Designing a minibinder against N-formylglutamate amidohydrolase

The target, N-formylglutamate amidohydrolase: MTGLLTEAEGDPVAIENAQAKGEFLFVCEHASNRMPESLGTLGLSKEALESHVAWDPGALAVSRLLCEKLDGTLIHQRFSRLAYDCNRPPESDAAMPVLSEVYDVPGNRSMSAAERRSRVEEIYLPFHEAVTRAVADRKAAGRRPVLVTMHSFTPIYFGKPRTVELGILHDADGRLADGMLAAAAIGEAGYDVRRNEPYGPADGVTHSLIEYGIRFGVPNVMIEIRNDLIRDKIGQRVMADYLAGLLAKSVAALPAH

The starting binder: GLTPKEEIEAELNALVEILASGNYDEFEFSKLYAKQDALYWIGPDEIEFSDDFFEKFKLIRGE

Co-folded model of the target and the binder:
Amino acid sequence: MTGLLTEAEGDPVAIENAQAKGEFLFVCEHASNRMPESLGTLGLSKEALESHVAWDPGALAVSRLLCEKLDGTLIHQRFSRLAYDCNRPPESDAAMPVLSEVYDVPGNRSMSAAERRSRVEEIYLPFHEAVTRAVADRKAAGRRPVLVTMHSFTPIYFGKPRTVELGILHDADGRLADGMLAAAAIGEAGYDVRRNEPYGPADGVTHSLIEYGIRFGVPNVMIEIRNDLIRDKIGQRVMADYLAGLLAKSVAALPAH
Amino acid sequence: GLTPKEEIEAELNALVEILASGNYDEFEFSKLYAKQDALYWIGPDEIEFSDDFFEKFKLIRGE
Repeated sequence: MTGLLTEAEGDPVAIENAQAKGEFLFVCEHASNRMPESLGTLGLSKEALESHVAWDPGALAVSRLLCEKLDGTLIHQRFSRLAYDCNRPPESDAAMPVLSEVYDVPGNRSMSAAERRSRVEEIYLPFHEAVTRAVADRKAAGRRPVLVTMHSFTPIYFGKPRTVELGILHDADGRLADGMLAAAAIGEAGYDVRRNEPYGPADGVTHSLIEYGIRFGVPNVMIEIRNDLIRDKIGQRVMADYLAGLLAKSVAALPAH
Repeated sequence: GLTPKEEIEAELNALVEILASGNYDEFEFSKLYAKQDALYWIGPDEIEFSDDFFEKFKLIRGE
């Protein structure tokens, strides 16, 4: 028995379409707002636990649609980013945050080393292993996985509206992002698509791109969707169709594998 | 048995030796590196590591 998750709560990692034949490996670190039972509410209100602070609303739904369209594999975290943000390294204050935007997270204050260790070993390391295994196995089999991390963001942040609709984010490897942005610029009017907005590498949000993409030498990109655009199934499908087009065009423009 | 500090210290010393050895594939390196990084940053500040540990630790991290 572990100190954080019960056996009944199951594996912290979910893998969908594991035997996919397409190139795309989708990763959704903030897929759920479910809190480990042992952590209770972390001292947060119901409103906060249902908000973007605890997860990325709509991101998982769009990811599933993309996997369907592109015959991709999806790996996602089953517990809230507030327990451990799998898109942050352990040295980051944002990995187990005491403050997220305007919300205090009292349950994350004054944690012992043992409490921090349980979060890392039971939430982060199993997720890290699953994504790493998926990338490494495909490479060993002679395939080139294309890593796409899937996120959503709130239209209002620190009380201020954000007009960007779709962020195409990258760290040092911009190859996939460049192709996607070029495809977006040529196409008919759609979304307001921007490079490294509303976030970029300076905000510490590209951990998974570095860890699973750049370190493995595989093409990679991070997607940020404004969550009001994917509130319902129609918006989710429209966004998934649009992104599938950009992704396919960008991959087709990469040098031959 | 070992205290939590002593357990973390022992694990970190073992990990640095494995990772410094070069005897691993890409998956194993990534997995063990992530564990080393996690234990190093969440462990107690009071652990005093040898110069040999830091030499290997720096080499593994590319510094």

All structures and binding effects here come from computation, not from experiment.

1. What does p.Glu26Met + p.Ile42Lys do to the starting binder? Predicted binding is far weaker, with no reliable placement on the target. Binder Glu26 normally forms a salt bridge with target Lys139, while binder Ile42 rests against target Arg116, Arg117 and Val120. Methionine cannot keep the bridge, and lysine brings positive charge toward arginines, so either could be responsible. The start remains the working design.

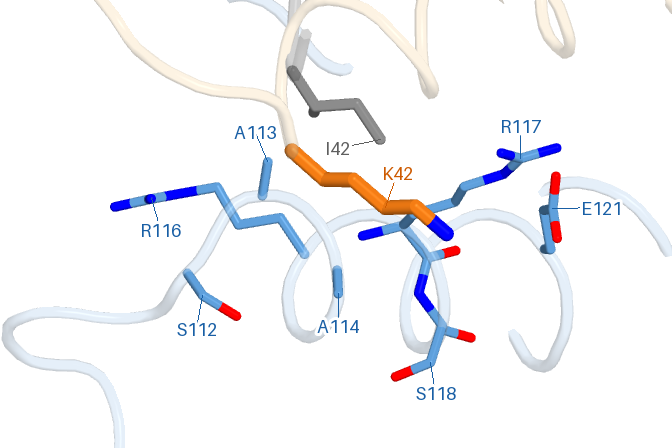
The p.Ile42Lys site, overlaid on the earlier pose, with the old side chain gray, the new one orange, and target residues including Arg116 and Arg117 blue. Each close-up shows one of several predicted models, with close polar atoms joined by dashes; the discussion ignores those that don't recur across predictions.

2. How does p.Lys31Tyr + p.Leu39His + p.Ile42Gln fare? It ranks far lower, and its binding position is uncertain. Tyrosine cannot reproduce the salt bridge from binder Lys31 to target Glu129. Binder Leu39 and Ile42 both lie against target Arg117, and more polar replacements may be a poor match for the hydrocarbon stem of that arginine.

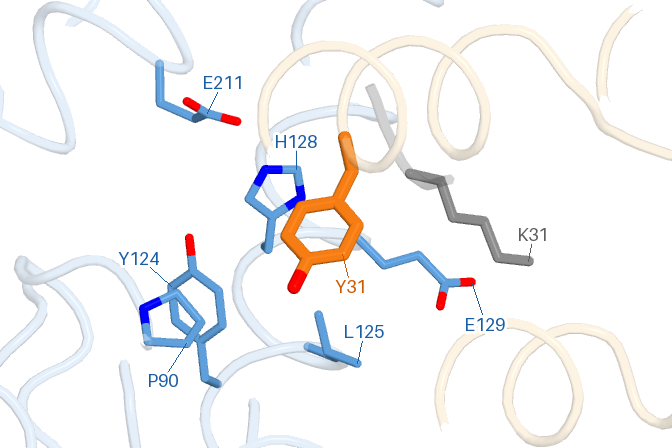
Binder p.Lys31Tyr with target Leu125, His128 and Glu129.

3. What follows from p.Tyr33Thr + p.Leu39Tyr + p.Trp41Lys? This variant is expected to be a much weaker binder, and no convincing complex emerges. Binder Tyr33 only grazes target Arg215, but binder Trp41 covers target Pro90 and Glu91. Losing that broad ring is a plausible cost, as is crowding target Arg117 with a tyrosine at binder position 39.

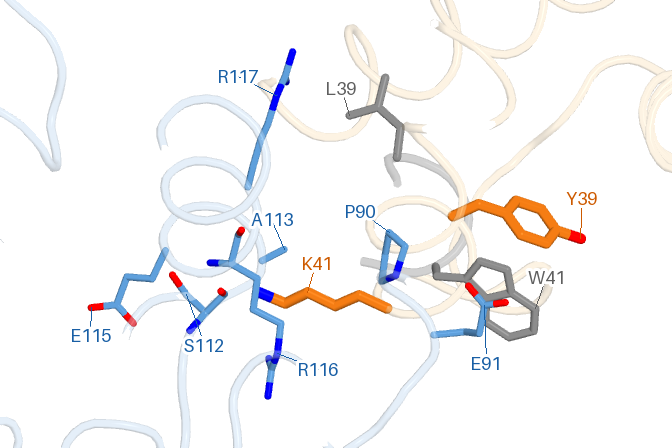
Binder p.Trp41Lys and p.Leu39Tyr, overlaid on the earlier pose, with target Pro90, Glu91 and Arg117.

4. Where does p.Glu11Tyr + p.Asp37Val land? It ranks about the same and is not kept. Binder Glu11 gives up its salt bridge to target Arg117, but binder Glu7 forms one instead. The mutations remove negative charges near target Glu121 and Glu91, while binder Lys35 now approaches the like-charged target Arg117. Gains and losses may simply cancel.

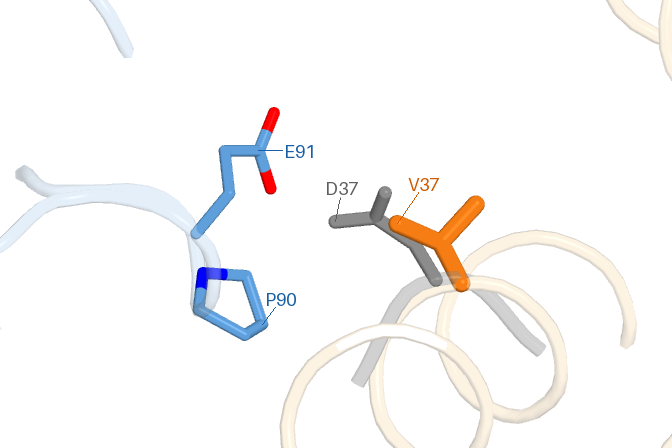
Binder p.Asp37Val beside target Pro90 and Glu91.

5. What is the effect of p.Leu19Asn + p.Ser30Ala + p.Asp37Asn? The combination is predicted to weaken binding. Binder position 30 trades a hydrogen bond to target Thr132 for packing, and binder Asn37 hydrogen-bonds to target Glu91. Binder position 19 has no lasting target contact before or after. Elsewhere, binder Glu11 loses its bridge to target Arg117, and binder Lys35 leaves target Leu125.

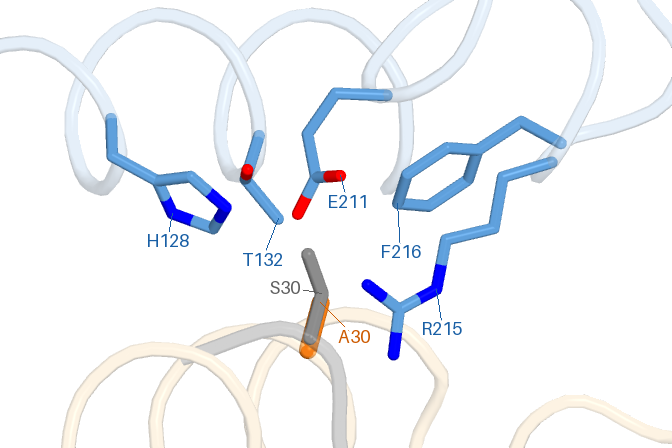
Binder p.Ser30Ala with target Thr132, Arg215 and Phe216.

6. What about p.Ser30Asp + p.Ala38Met + p.Leu39Tyr? Predicted binding is much weaker, without a dependable pose. Aspartate would put a charge where binder Ser30 meets target Thr132 and Phe216. Methionine and tyrosine would add bulk against target Pro90 and Arg117, respectively. Buried charge or crowding could each explain the result.

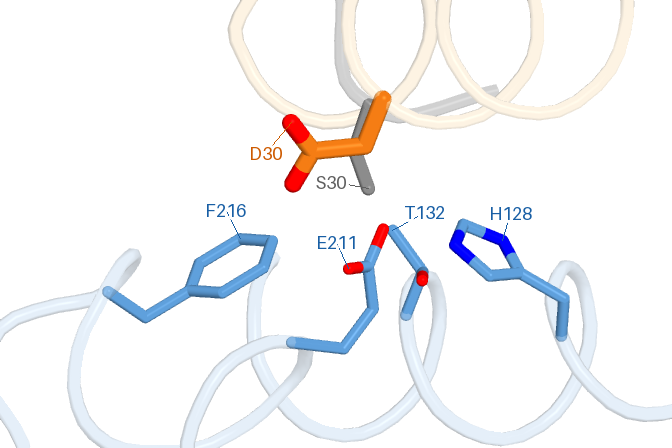
Binder p.Ser30Asp, overlaid on the earlier pose, with target Thr132, Glu211 and Phe216.

7. How does p.Ser30Ala + p.Asp37Asn compare? It ranks higher and becomes the working design. Binder Ala30 loses the hydrogen bond to target Thr132 but stays against target Phe216. Binder Asn37 replaces an acid near target Glu91 with a neutral amide that hydrogen-bonds to it, plausibly turning repulsion into attraction, although neither mutation is tested alone. Variant 5 differs only by p.Leu19Asn, which therefore accounts for its setback, perhaps by disturbing the binder's internal packing.

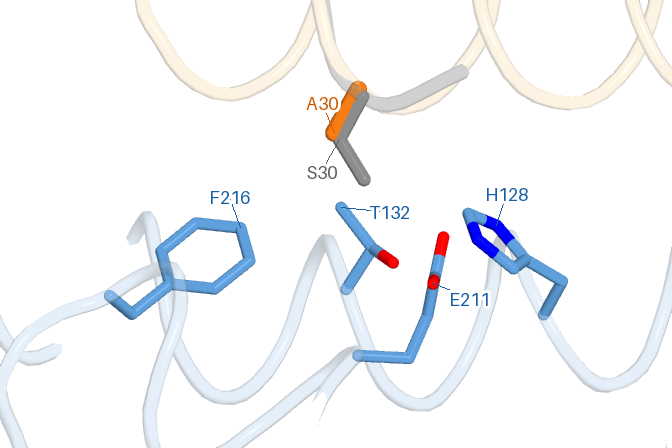
Binder p.Ser30Ala with target His128, Thr132 and Phe216.

8. What happens when p.Ala34Thr + p.Asn37Ile + p.Trp41Ile is added? It is predicted to diminish binding sharply, leaving the binder's placement unresolved. The isoleucines give up the hydrogen bond to target Glu91 and the aromatic cover over target Pro90. Threonine adds a branch where binder Ala34 meets target His128. All are beta-branched residues, which may also strain the binder's second helix.

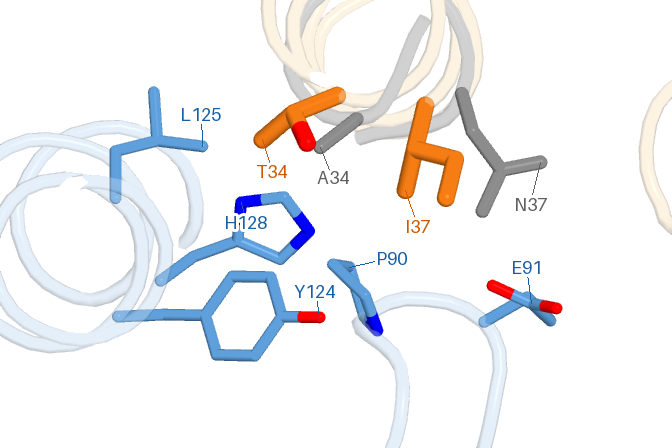
Binder p.Ala34Thr and p.Asn37Ile with target Pro90, Glu91 and His128.

9. How does the working design respond to p.Glu11Leu + p.Phe27Met + p.Ala38Gly? The variant ranks far lower and cannot be placed reliably. Leucine cannot bridge to target Arg117, and methionine replaces a ring lying across target Glu129, Thr132 and Arg133. Glycine removes the methyl group touching target Pro90 and tends to loosen helices. Any of these could contribute.

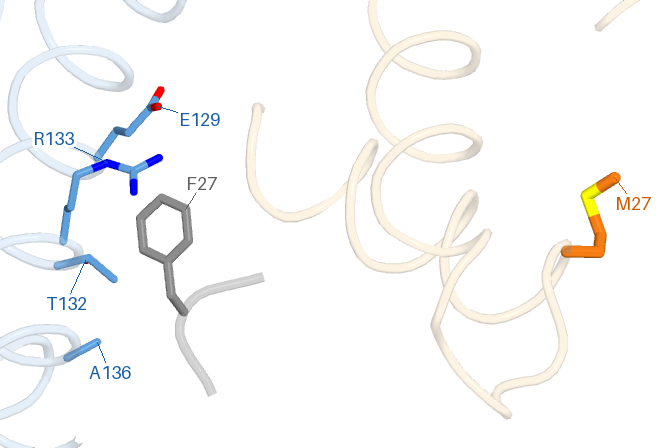
Binder p.Phe27Met, overlaid on the earlier pose, with target Glu129, Thr132 and Arg133.

10. What comes of p.Ile8His + p.Phe27Glu + p.Ala38Trp? A much weaker binder is expected, with no trustworthy bound arrangement. In the working design, binder Ile8 leans on target Arg117, a contact histidine may make less well. Glutamate at binder position 27 would face the like-charged target Glu129, and tryptophan may not fit against target Pro90.

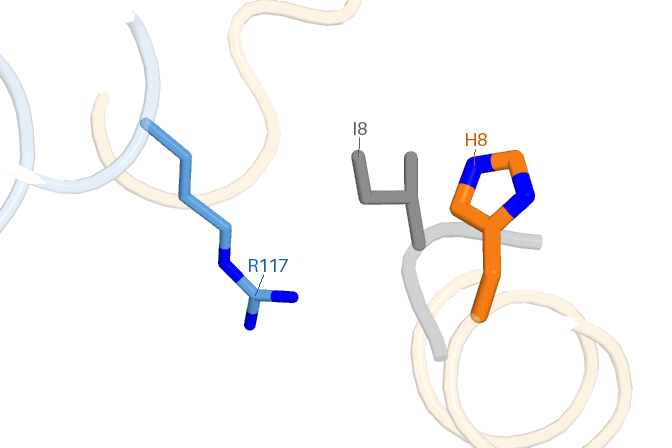
Binder p.Ile8His, overlaid on the earlier pose, with target Arg117.

11. And p.Ala34Gln + p.Ala38Phe? Predicted binding is far weaker, and the complex is poorly defined. Binder Ala34 and Ala38 lie a helical turn apart, against target His128 and Pro90. Their small size probably lets the helix approach closely, so enlarging one or both may hold it away.

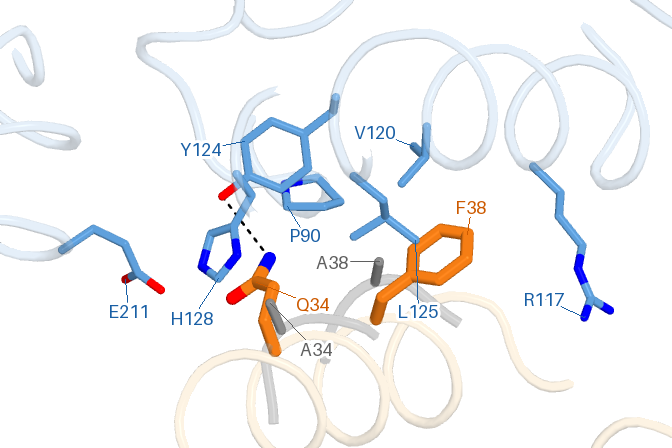
Binder p.Ala34Gln and p.Ala38Phe with target Pro90, Tyr124 and His128.

12. What does p.Glu11Leu + p.Arg61Met change? It is predicted to weaken binding greatly, and no clear pose results. Leucine forfeits the bridge to target Arg117, while binder Arg61, in the third helix, has no stable target contact to lose. Since variant 4 tolerates replacing binder Glu11, the lost bridge is an incomplete explanation. Leucine itself, or an effect of p.Arg61Met on the fold, may matter.

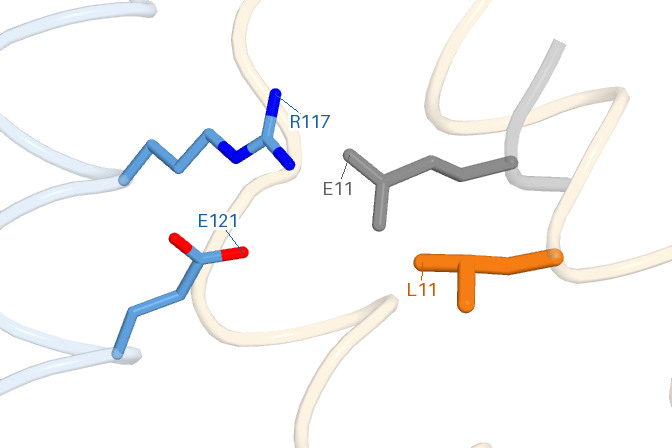
Binder p.Glu11Leu, overlaid on the earlier pose, with target Arg117 and Glu121.

13. Where does p.Gly1Met + p.Gln36Phe stand? It ranks lower. Neither the binder's first residue nor position 36 in its second helix engages the target consistently, before or after mutation. The contacts do not explain this result.

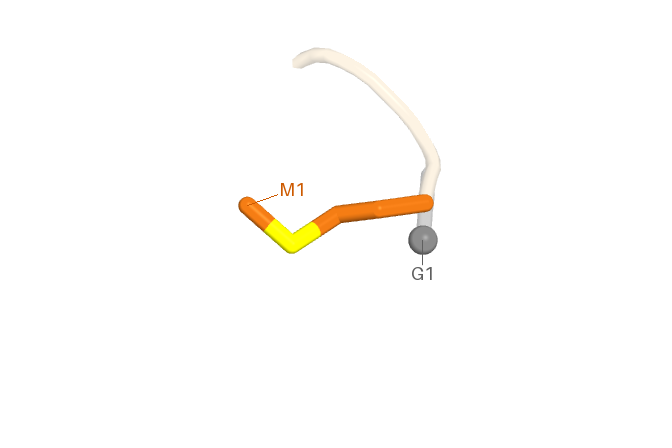
Binder p.Gly1Met, with no target residue near enough to draw.

14. What should we expect from p.Tyr24Phe + p.Pro44Lys + p.Asp52Glu? This variant is predicted to boost binding and becomes the working design. Binder Pro44 only brushes target Ala113, and its replacement holds no persistent contact; nor do binder positions 24, in a loop, and 52, in the third helix. Binder Ile42 gains packing against target Ala113, while binder Ala30 leaves target Phe216. A subtle repositioning may be involved, but no single mutation can be credited.

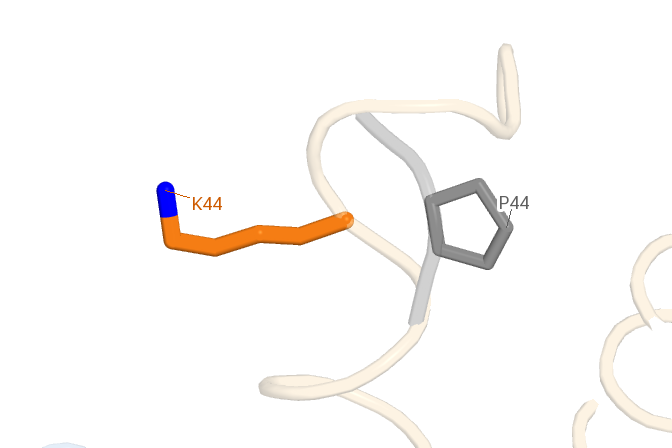
Binder p.Pro44Lys, with the old binder overlaid on the new pose and no target residue near enough to draw.

15. How does p.Tyr33Arg + p.Gly43Tyr fare? It ranks lower and is set aside. Neither position previously holds a steady target contact. Binder Arg33 now bridges to target Glu211 but sits near target Arg215, and binder Tyr43 lies against target Ala113 and Arg117. Binder Ala30 regains target Phe216, while binder Pro4 loses target Ala114. Repulsion between the arginines or a shifted fit may outweigh the added contacts.

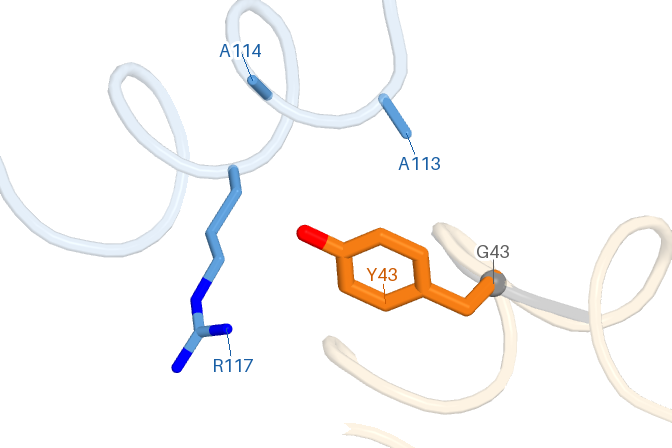
Binder p.Gly43Tyr with target Ala113, Ala114 and Arg117.

The best design overall is variant 14, which carries p.Tyr24Phe + p.Ser30Ala + p.Asp37Asn + p.Pro44Lys + p.Asp52Glu. It ranks far higher than the start, and its interface is predicted with confidence.

Its sequence: GLTPKEEIEAELNALVEILASGNFDEFEFAKLYAKQNALYWIGKDEIEFSDEFFEKFKLIRGE

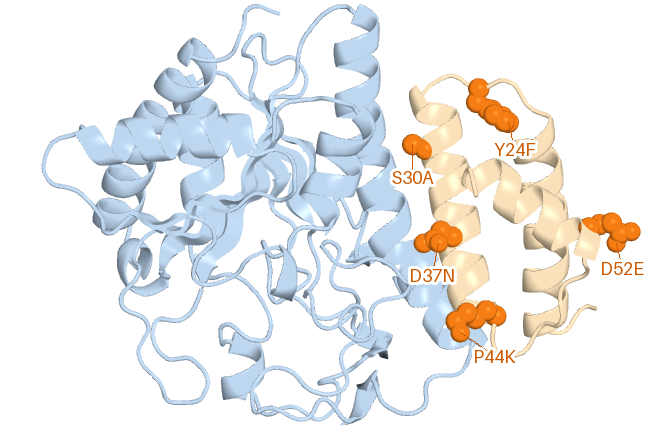
The whole final complex, with the target pale blue, the binder pale orange and side chains that differ from the start as orange spheres.

What, then, does this target want? The predictions favor an interface carried by the binder's second helix, though mutations tested in groups make each position's needs an inference. They favor aromatic rings at binder Phe27, against target Glu129, Thr132 and Arg133, and at binder Trp41, over target Pro90 and Glu91. Between them, small binder Ala34 and Ala38 fit against target His128 and Pro90. Aliphatic binder Leu39 and Ile42 suit target Arg117, with Ile42 also making a backbone hydrogen bond to target Arg116.

Around that packing, the favored design matches polar partners: binder Glu26 with target Lys139, binder Lys31 with target Glu129, binder Glu11 with target Arg117, and neutral binder Asn37 with target Glu91. On the binder, the predictions argue against bulk at 34 and 38, polar or charged replacements at 39 and 42, removing the rings at 27 and 41, and asparagine in place of Leu19, even though that residue has no lasting contact with the target.